The target is a GFA family protein from Thermoleophilia.

Target sequence: MSEHLAGRCLCGAVRYRCDGEPMMTVMCHCNDCQRQTGSPYSLFVAVNHDELHVEGDTLSTFVTVGEDTGERRERKFCSTCGSPIVSILAEAPGIAFIKAGTLDDRSWLKPEMEVWSDSAQPWLESTERGVFPRGLPN

Starting minibinder: NSEKRLEKMKSLVKRKKVIPVLALFIAQYYLKDSEEARKISKEILEKLKKGEKNPEKIISLARKLAKVVGDKELIEVFQ

Structure prediction before any mutation:
């Protein structure tokens, strides 16, 4: 059964829809992903680039260069709210990597692969944290 | 975790749409392993750049790469 993939940036100015099924859900621990997302890793969904349709006047691109490959990495985001949306790698331009946090429905996500695990924060495996199902009680 | 990597990868490759993404990361990982590994990895990346639609052509190269680098888990995955 095909899944209907749609999402938006935080402010809603950038929206997207993918006509195809997701290829793979991946966790990336590289330092660039951590810096770009402000999070200890990036979770993204790989999709066929030809099936992805992104709209919005505030969609902007920041380019980095892969340290190991030297290839261009296009990191697309909303210039109004800062939400990262999608990344394109020059070595695989037919694949688009959607930042999973921007999906309207995130409940189906199952991380299937981790990359750059040598850069992963060591505390990600810990369960020694307080847990509150909602905000702090009054 | 590496303990369950083999089982997860074997399950993943049953979905043909996974193959381009998996091959991309494997080729990137082994790009600098040896001269022969670099050559095969670049061939994988060129097929991805050109939008190769037949996953069997990519699988064949990934199998060859796994054998060249001696990655026993990947050899089993791409049998």
């Amino acid at each position: 059964m095909s899944e209907h993939l749609a999402g938006r940036c935080l402010c809603g100015a950038v929206r997207y829809r993918c006509d195809g099924e997701p290829m793979m859900t991946v966790m990336c621990h590289c330092n660039d992903c951590q810096r770009q997302t402000g999070s200890p890793y990036s979770l993204f969904v790989a999709v066929n680039h030809d099936e992805l349709h992104v709209e919005g006047d505030t969609l902007s691109t920041f380019v980095t260069v892969g340290e190991d490959t030297g290839e261009r990495r296009e990191r697309k985001f909303c210039s109004t709210c800062g939400s990262p949306i999608v990344s394109i790698l020059a070595e695989a331009p037919g694949i688009a990597f959607i930042k999973a946090g921007t999906l309207d429905d995130r409940s189906w996500l199952k991380p299937e692969m981790e990359v750059w695990s040598d850069s992963a924060q060591p505390w990600l495996e810990s369960t020694e944290r307080g847990v509150f199902p909602r905000g702090l009680p009054n | 975790n590496s303990e369950k990597r083999l089982e997860k990868m074997k399950s993943l490759v049953k979905r043909k749409k996974v193959i381009p993404v998996l091959a991309l990361f494997i080729a990137q990982y082994y790009l600098k392993d040896s001269e022969e590994a670099r050559k095969i990895s670049k061939e994988i990346l060129e097929k991805l750049k050109k939008g190769e639609k037949n996953p069997e052509k990519i699988i064949s190269l990934a199998r060859k790469l796994a054998k060249v680098v001696g990655d026993k888990e990947l050899i089993e995955v791409f049998q």

Nothing here is measured in a lab: the structures and the effect of every edit are computed predictions.

## Round 1: Position 48

What does L48Y do to the binder? Predicted binding is sharply reduced. Leu48 only grazes the target's Glu91 and Pro93, yet with tyrosine no reliable complex is predicted, perhaps because the ring lacks room. The starting design remains the baseline.

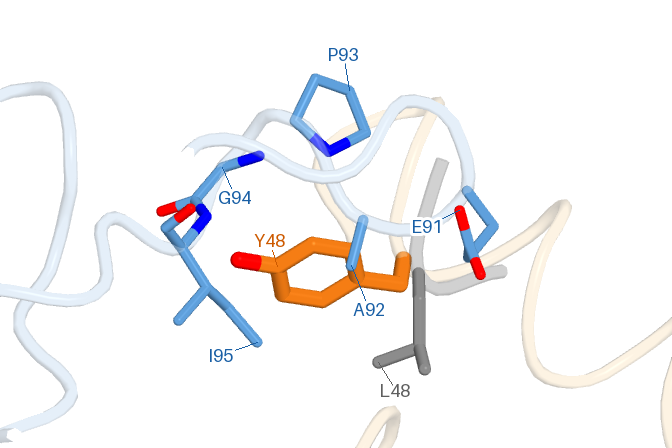
L48Y overlaid on the earlier pose, with the old side chain gray, the new one orange and target residues, including Glu91 and Pro93, blue. Throughout, dashed lines are the polar contacts of just the one model drawn; only those that persist from model to model count as bonds in the text.

## Round 2: Positions 15, 22 and 24

How do R15K, L22P and L24I fare together? Computed binding plunges, and all three are dropped. The original residues meet the target's Met23, Glu112, Met113, Ala92 and Phe97, while the variant cannot be placed with confidence. Proline may disrupt the binder's second helix, though its effect is not isolated.

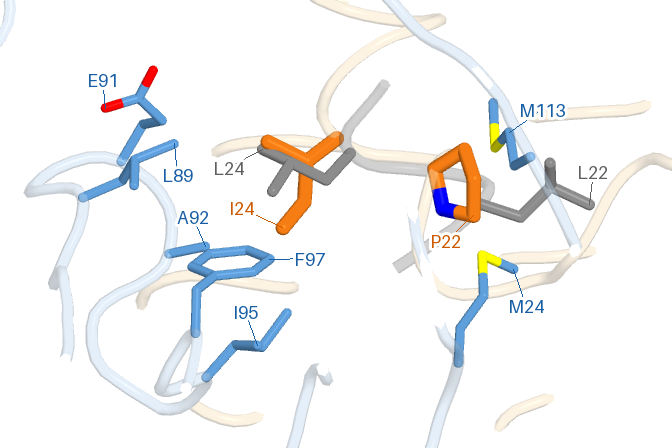
L24I and L22P overlaid on the earlier pose, near target Ala92, Phe97 and Met113.

## Round 3: Position 47

Does K47M make a difference? Predicted binding is improved, and the edit joins the baseline. Neither lysine nor methionine at this third-helix position touches the target consistently, so the contacts leave the gain unexplained.

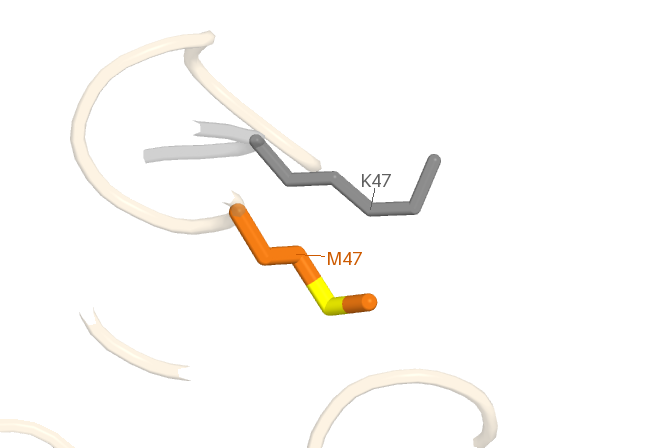
K47M, with no target residue near enough to draw.

## Round 4: Position 29

What happens when Y29F removes a hydroxyl from the second helix? The edit is computed to be highly unfavorable and is discarded. Tyr29 has no lasting target contact, so the interface does not explain why phenylalanine leaves no dependable pose.

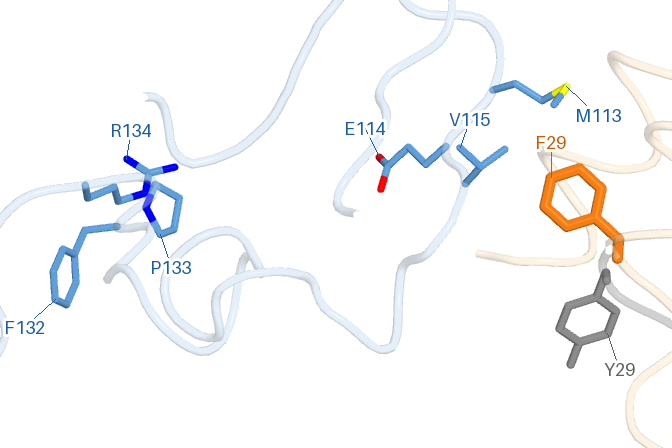
Y29F beside target Phe132, Pro133 and Arg134.

## Round 5: Position 29 again

And Y29P? It is also expected to hurt badly, so tyrosine stays. Proline brushes the target's Gly135, and binder Lys17 and Lys32 gain hydrogen bonds to the target backbone. Helix strain is plausible, but would not account for the phenylalanine result.

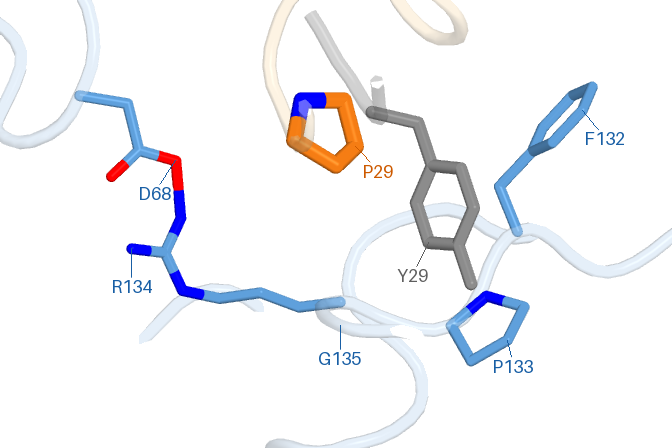
Y29P near target Arg134 and Gly135.

## Round 6: Positions 17, 21 and 31

What comes of combining K17W, V21I and L31Q? Computed binding falls steeply, and the baseline stands. Trp17 adds a hydrogen bond to the target's Pro22 backbone, Ile21 trades target Met23 for Phe97, and Gln31 gives up target Thr69. Binder Arg15, Val18 and Pro20 also lose contacts with target Met23 and Met24, suggesting a disturbed fit around those methionines.

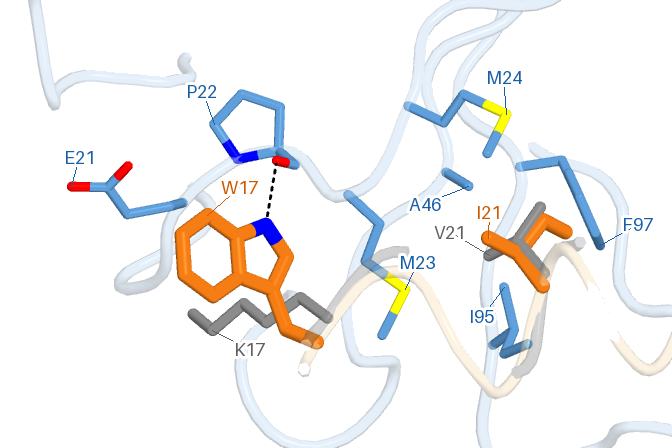
V21I and K17W around target Pro22, Met23 and Met24.

## Round 7: Position 21

What about V21F alone? It is predicted to be strongly deleterious, so valine stays. Val21 nestles against the target's Met23, Met24, Ala46 and Ile95. Phenylalanine leaves Met23 and Ile95 and reaches target Val26 and Phe44, which binder Phe25 loses. The two rings appear to compete for one hydrophobic patch.

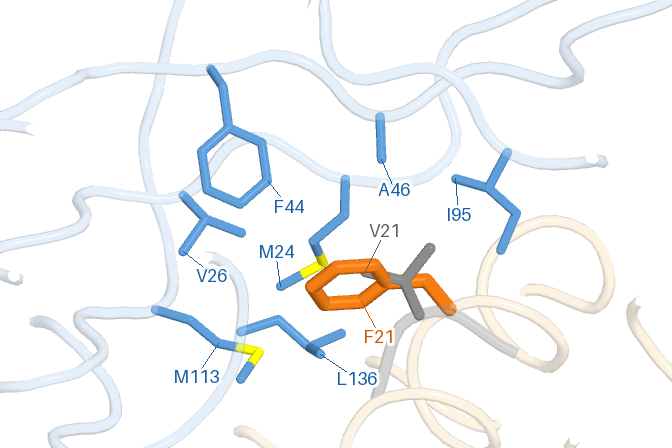
V21F among target Met24, Val26, Phe44 and Ala46.

## Round 8: Position 12

How does L12W in the first helix play out? Predicted binding is reduced, and leucine is retained. Tryptophan exchanges the target's Glu112 for Met24, Met113 and Phe132, but binder Pro20, Val21 and Leu22 each lose a contact. Its bulk may crowd the second helix.

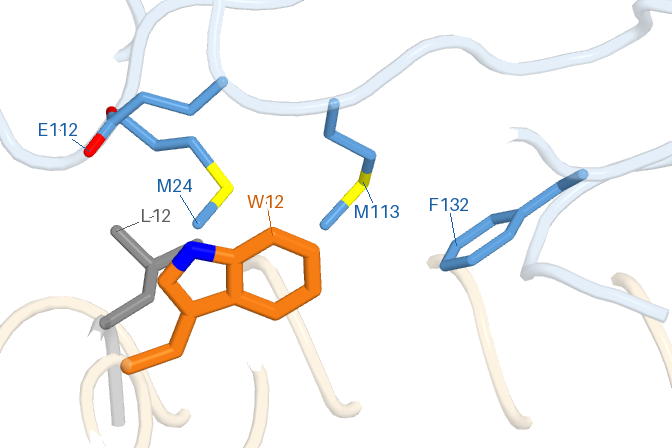
L12W with target Met24, Glu112, Met113 and Phe132.

## Round 9: Positions 5, 8 and 45

Where do R5A, K8Y and L45R take the design? Computed binding goes far down, and none is kept. Tyr8 picks up the target's Glu112 as binder Leu12 loses it. Arg45 rests against target Glu91 as leucine did, but binder Gln28 loses its hydrogen bond there. No single edit can be blamed.

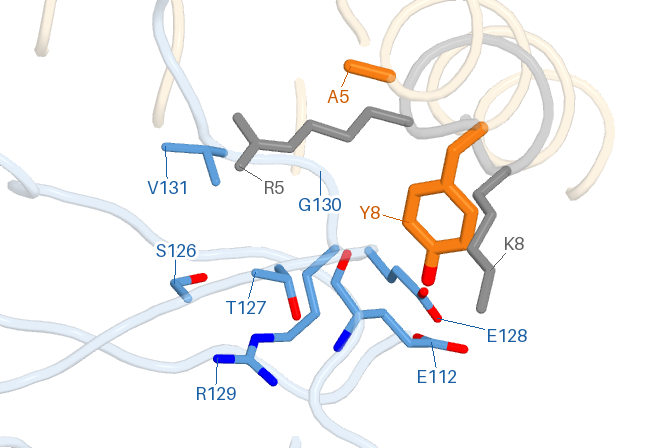
K8Y and R5A near target Glu112, Glu128 and Arg129.

## Round 10: Positions 8, 18 and 31

Do K8N, V18D and L31I shift the balance? Predicted binding is essentially unchanged, and the edits are not adopted. Asp18 keeps valine's contact with the target's Met24 and hydrogen-bonds to its backbone, while Ile31 still meets target Thr69. Binder Arg15 loses its hydrogen bond to target Met23, so gains and losses may cancel.

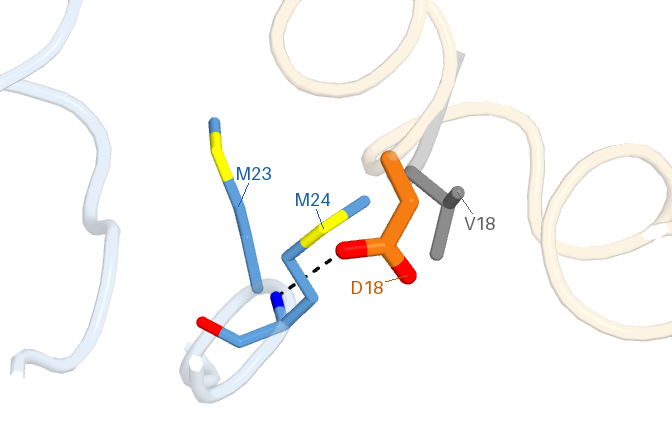
V18D beside target Met23 and Met24.

## Round 11: Positions 28, 33 and 74

What is the effect of Q28V, D33E and L74W? Computed binding goes up, and all three enter the baseline. Val28 trades glutamine's hydrogen bond to the target's Glu91 for packing against its Asp68, Thr69 and Leu136. In the fifth helix, Trp74 reaches target Met113 and Phe132, which leucine did not, while loop position 33 stays off the interface. Broader nonpolar contact is a likely reason, though the credit cannot be divided.

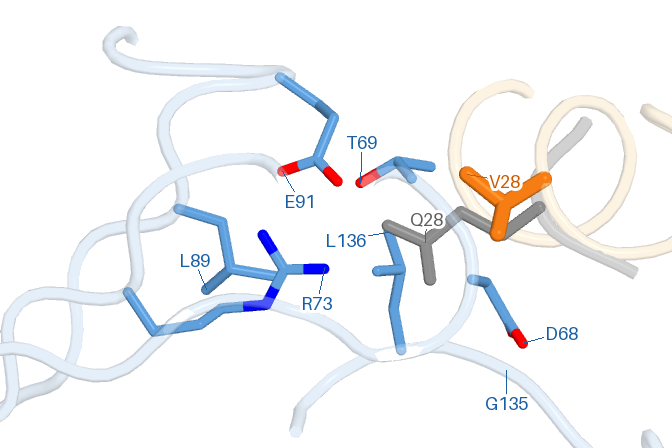
Q28V among target Asp68, Thr69, Glu91 and Leu136.

## Round 12: Position 25

How does the new baseline respond to F25V? The edit is expected to hurt and is set aside. Phe25 spans the target's Val26, Phe97, Val115, Phe132 and Leu136, whereas valine reaches only Met113 and Val115. It is probably too small to fill this hydrophobic patch.

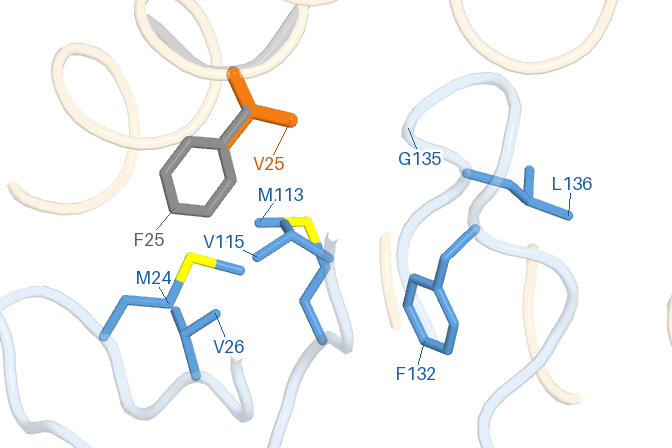
F25V facing target Val26, Met113, Val115 and Phe132.

## Round 13: Positions 9, 15 and 31

What follows from M9F, R15Y and L31I? Predicted binding is greatly reduced, so the baseline holds. The binder sits differently, with Phe9 on the target's Met113 and Phe132 instead of Gly130, and Ile31 on target Glu91. Tyr15 loses arginine's salt bridge to target Glu112 and hydrogen bond to the Met23 backbone, which may have helped set the pose.

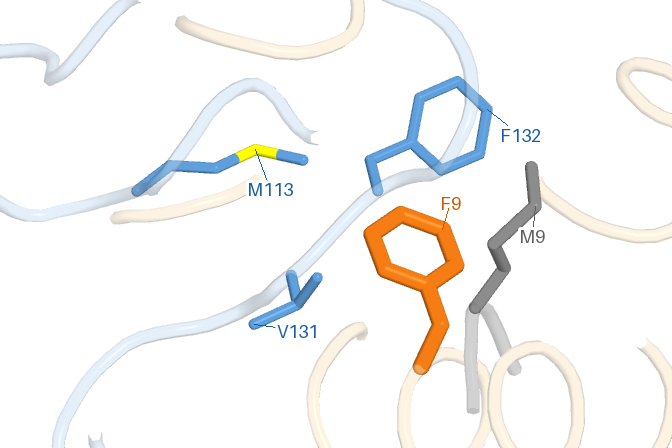
M9F near target Met113 and Phe132, with the old binder overlaid on the new pose.

## Round 14: Position 15

What does R15Y do by itself? It is computed to be unfavorable, and arginine stays. From its loop, tyrosine hydrogen-bonds to the target's Glu21 and Pro22 backbone and leans on Met23. Being uncharged, it cannot replace the salt bridge to target Glu112, a likely source of the loss.

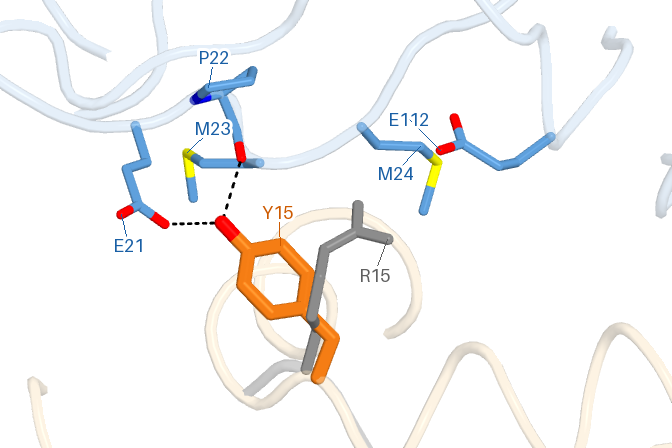
R15Y with target Glu21, Pro22, Met23 and Glu112.

## Round 15: Positions 12, 22 and 29

How about L12W, L22M and Y29F together? Computed binding drops heavily, and the set is discarded. Trp12 adds the target's Met24 and Gly130, Met22 lets go of target Met113, and Phe29 keeps the packing tyrosine now has on target Phe132, Pro133 and Arg134. Binder Arg5 and Met9 lose contacts along the target's Glu128 to Gly130 loop, hinting at a displaced first helix.

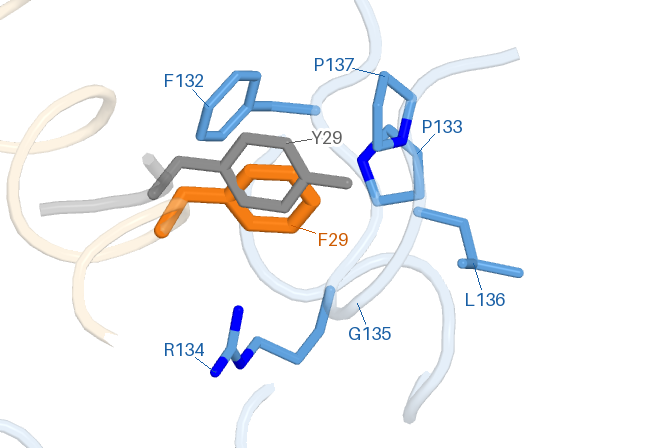
Y29F alongside target Phe132, Pro133 and Arg134.

## Round 16: Positions 9, 13 and 74

What results from M9F, V13K and W74L? The trio is predicted to be very deleterious and is not kept. Phe9 adds the target's Met113 and Lys13 stays out of contact, while Leu74 surrenders tryptophan's packing on target Met113 and Phe132. Binder Lys4 and Arg5 also lose target Glu128, and either loss could contribute.

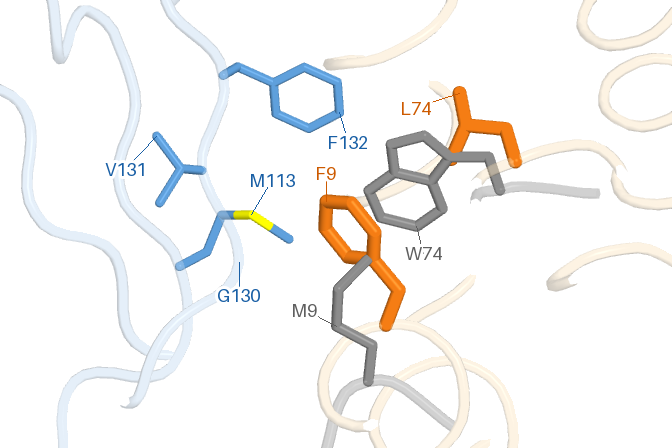
M9F and W74L near target Met113, Gly130 and Phe132.

## Round 17: Positions 5, 31 and 45

What do the charge edits R5E, L31K and L45R bring? Predicted binding is much reduced, and the baseline is retained. Lys31 only skims the target's Thr69, and Arg45 settles against target Glu91. Arg5 lay along target Glu128, Arg129 and Gly130, but Glu5 loses those contacts, and binder Lys4 loses its salt bridge to Glu128. Repulsion between the glutamates may play a part.

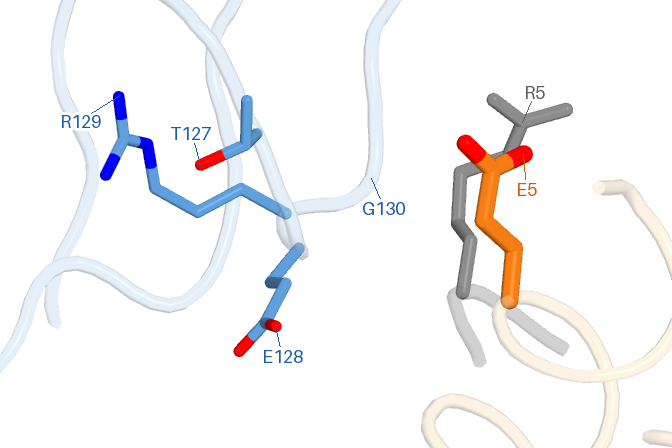
R5E beside target Glu128, Arg129 and Gly130.

## Round 18: Positions 15, 25 and 74

How does the binder take R15Y, F25M and W74N? They are expected to hurt severely, and none is carried forward. The pose shifts, and Tyr15 and Asn74 lose their predecessors' target contacts. Met25 still finds hydrophobic partners but misses the target's Phe132 and Leu136. Several anchors seem to give way at once.

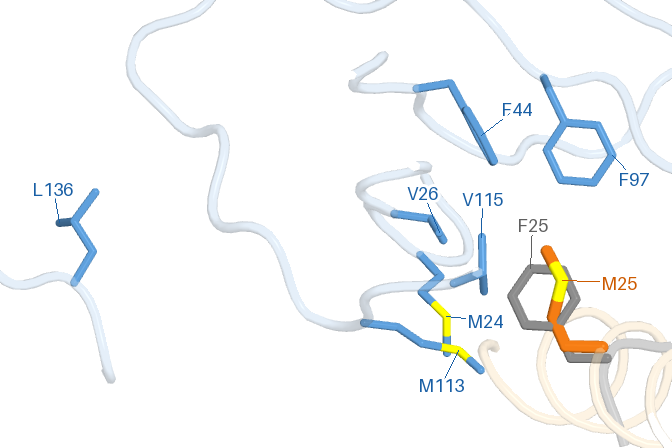
F25M among target Phe44, Phe97, Met113 and Val115.

## What this target wants

The best design carries Q28V, D33E, K47M and L74W. Its interface is modelled with confidence, and its predicted binding is far better than the starting design's.

Final sequence: NSEKRLEKMKSLVKRKKVIPVLALFIAVYYLKESEEARKISKEILEMLKKGEKNPEKIISLARKLAKVVGDKEWIEVFQ

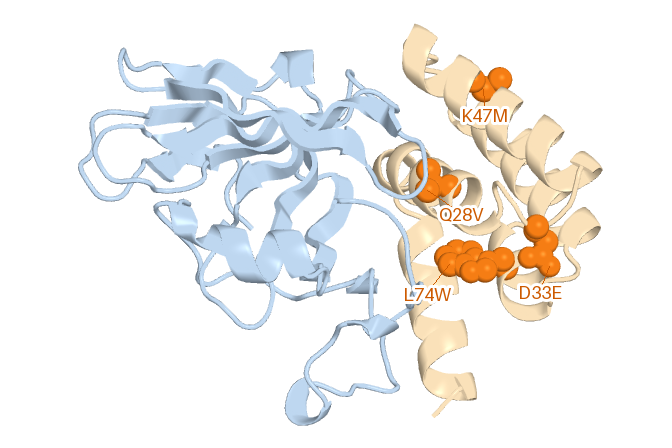
The final complex, with the target pale blue, the binder pale orange and the side chains changed by Q28V, D33E, K47M and L74W as orange spheres.

The predictions favor a closely fitted hydrophobic face on the binder's second helix. That means compact Val21 against the target's Met23, Met24, Ala46 and Ile95, leucines at 22 and 24, and aromatic Phe25 over target Val26, Phe97 and Val115. Binder Val28 and Trp74, favored as part of one set of edits, extend that face toward target Leu136 and Phe132. Tyr29 and Met47 are also preferred in the binder, for reasons the contacts do not settle.

Around this core, the predictions favor positive side chains facing the target's glutamates: binder Arg15 for Glu112, and binder Lys4, Arg5 and Lys8 near Glu128, although those three are never edited alone.

They disfavor proline in the second helix, bulky rings at binder positions 12, 21 and 48, a small side chain at 25, and tyrosine in place of Arg15. Above all, they argue against gaining new contacts at the expense of those a neighboring residue already makes.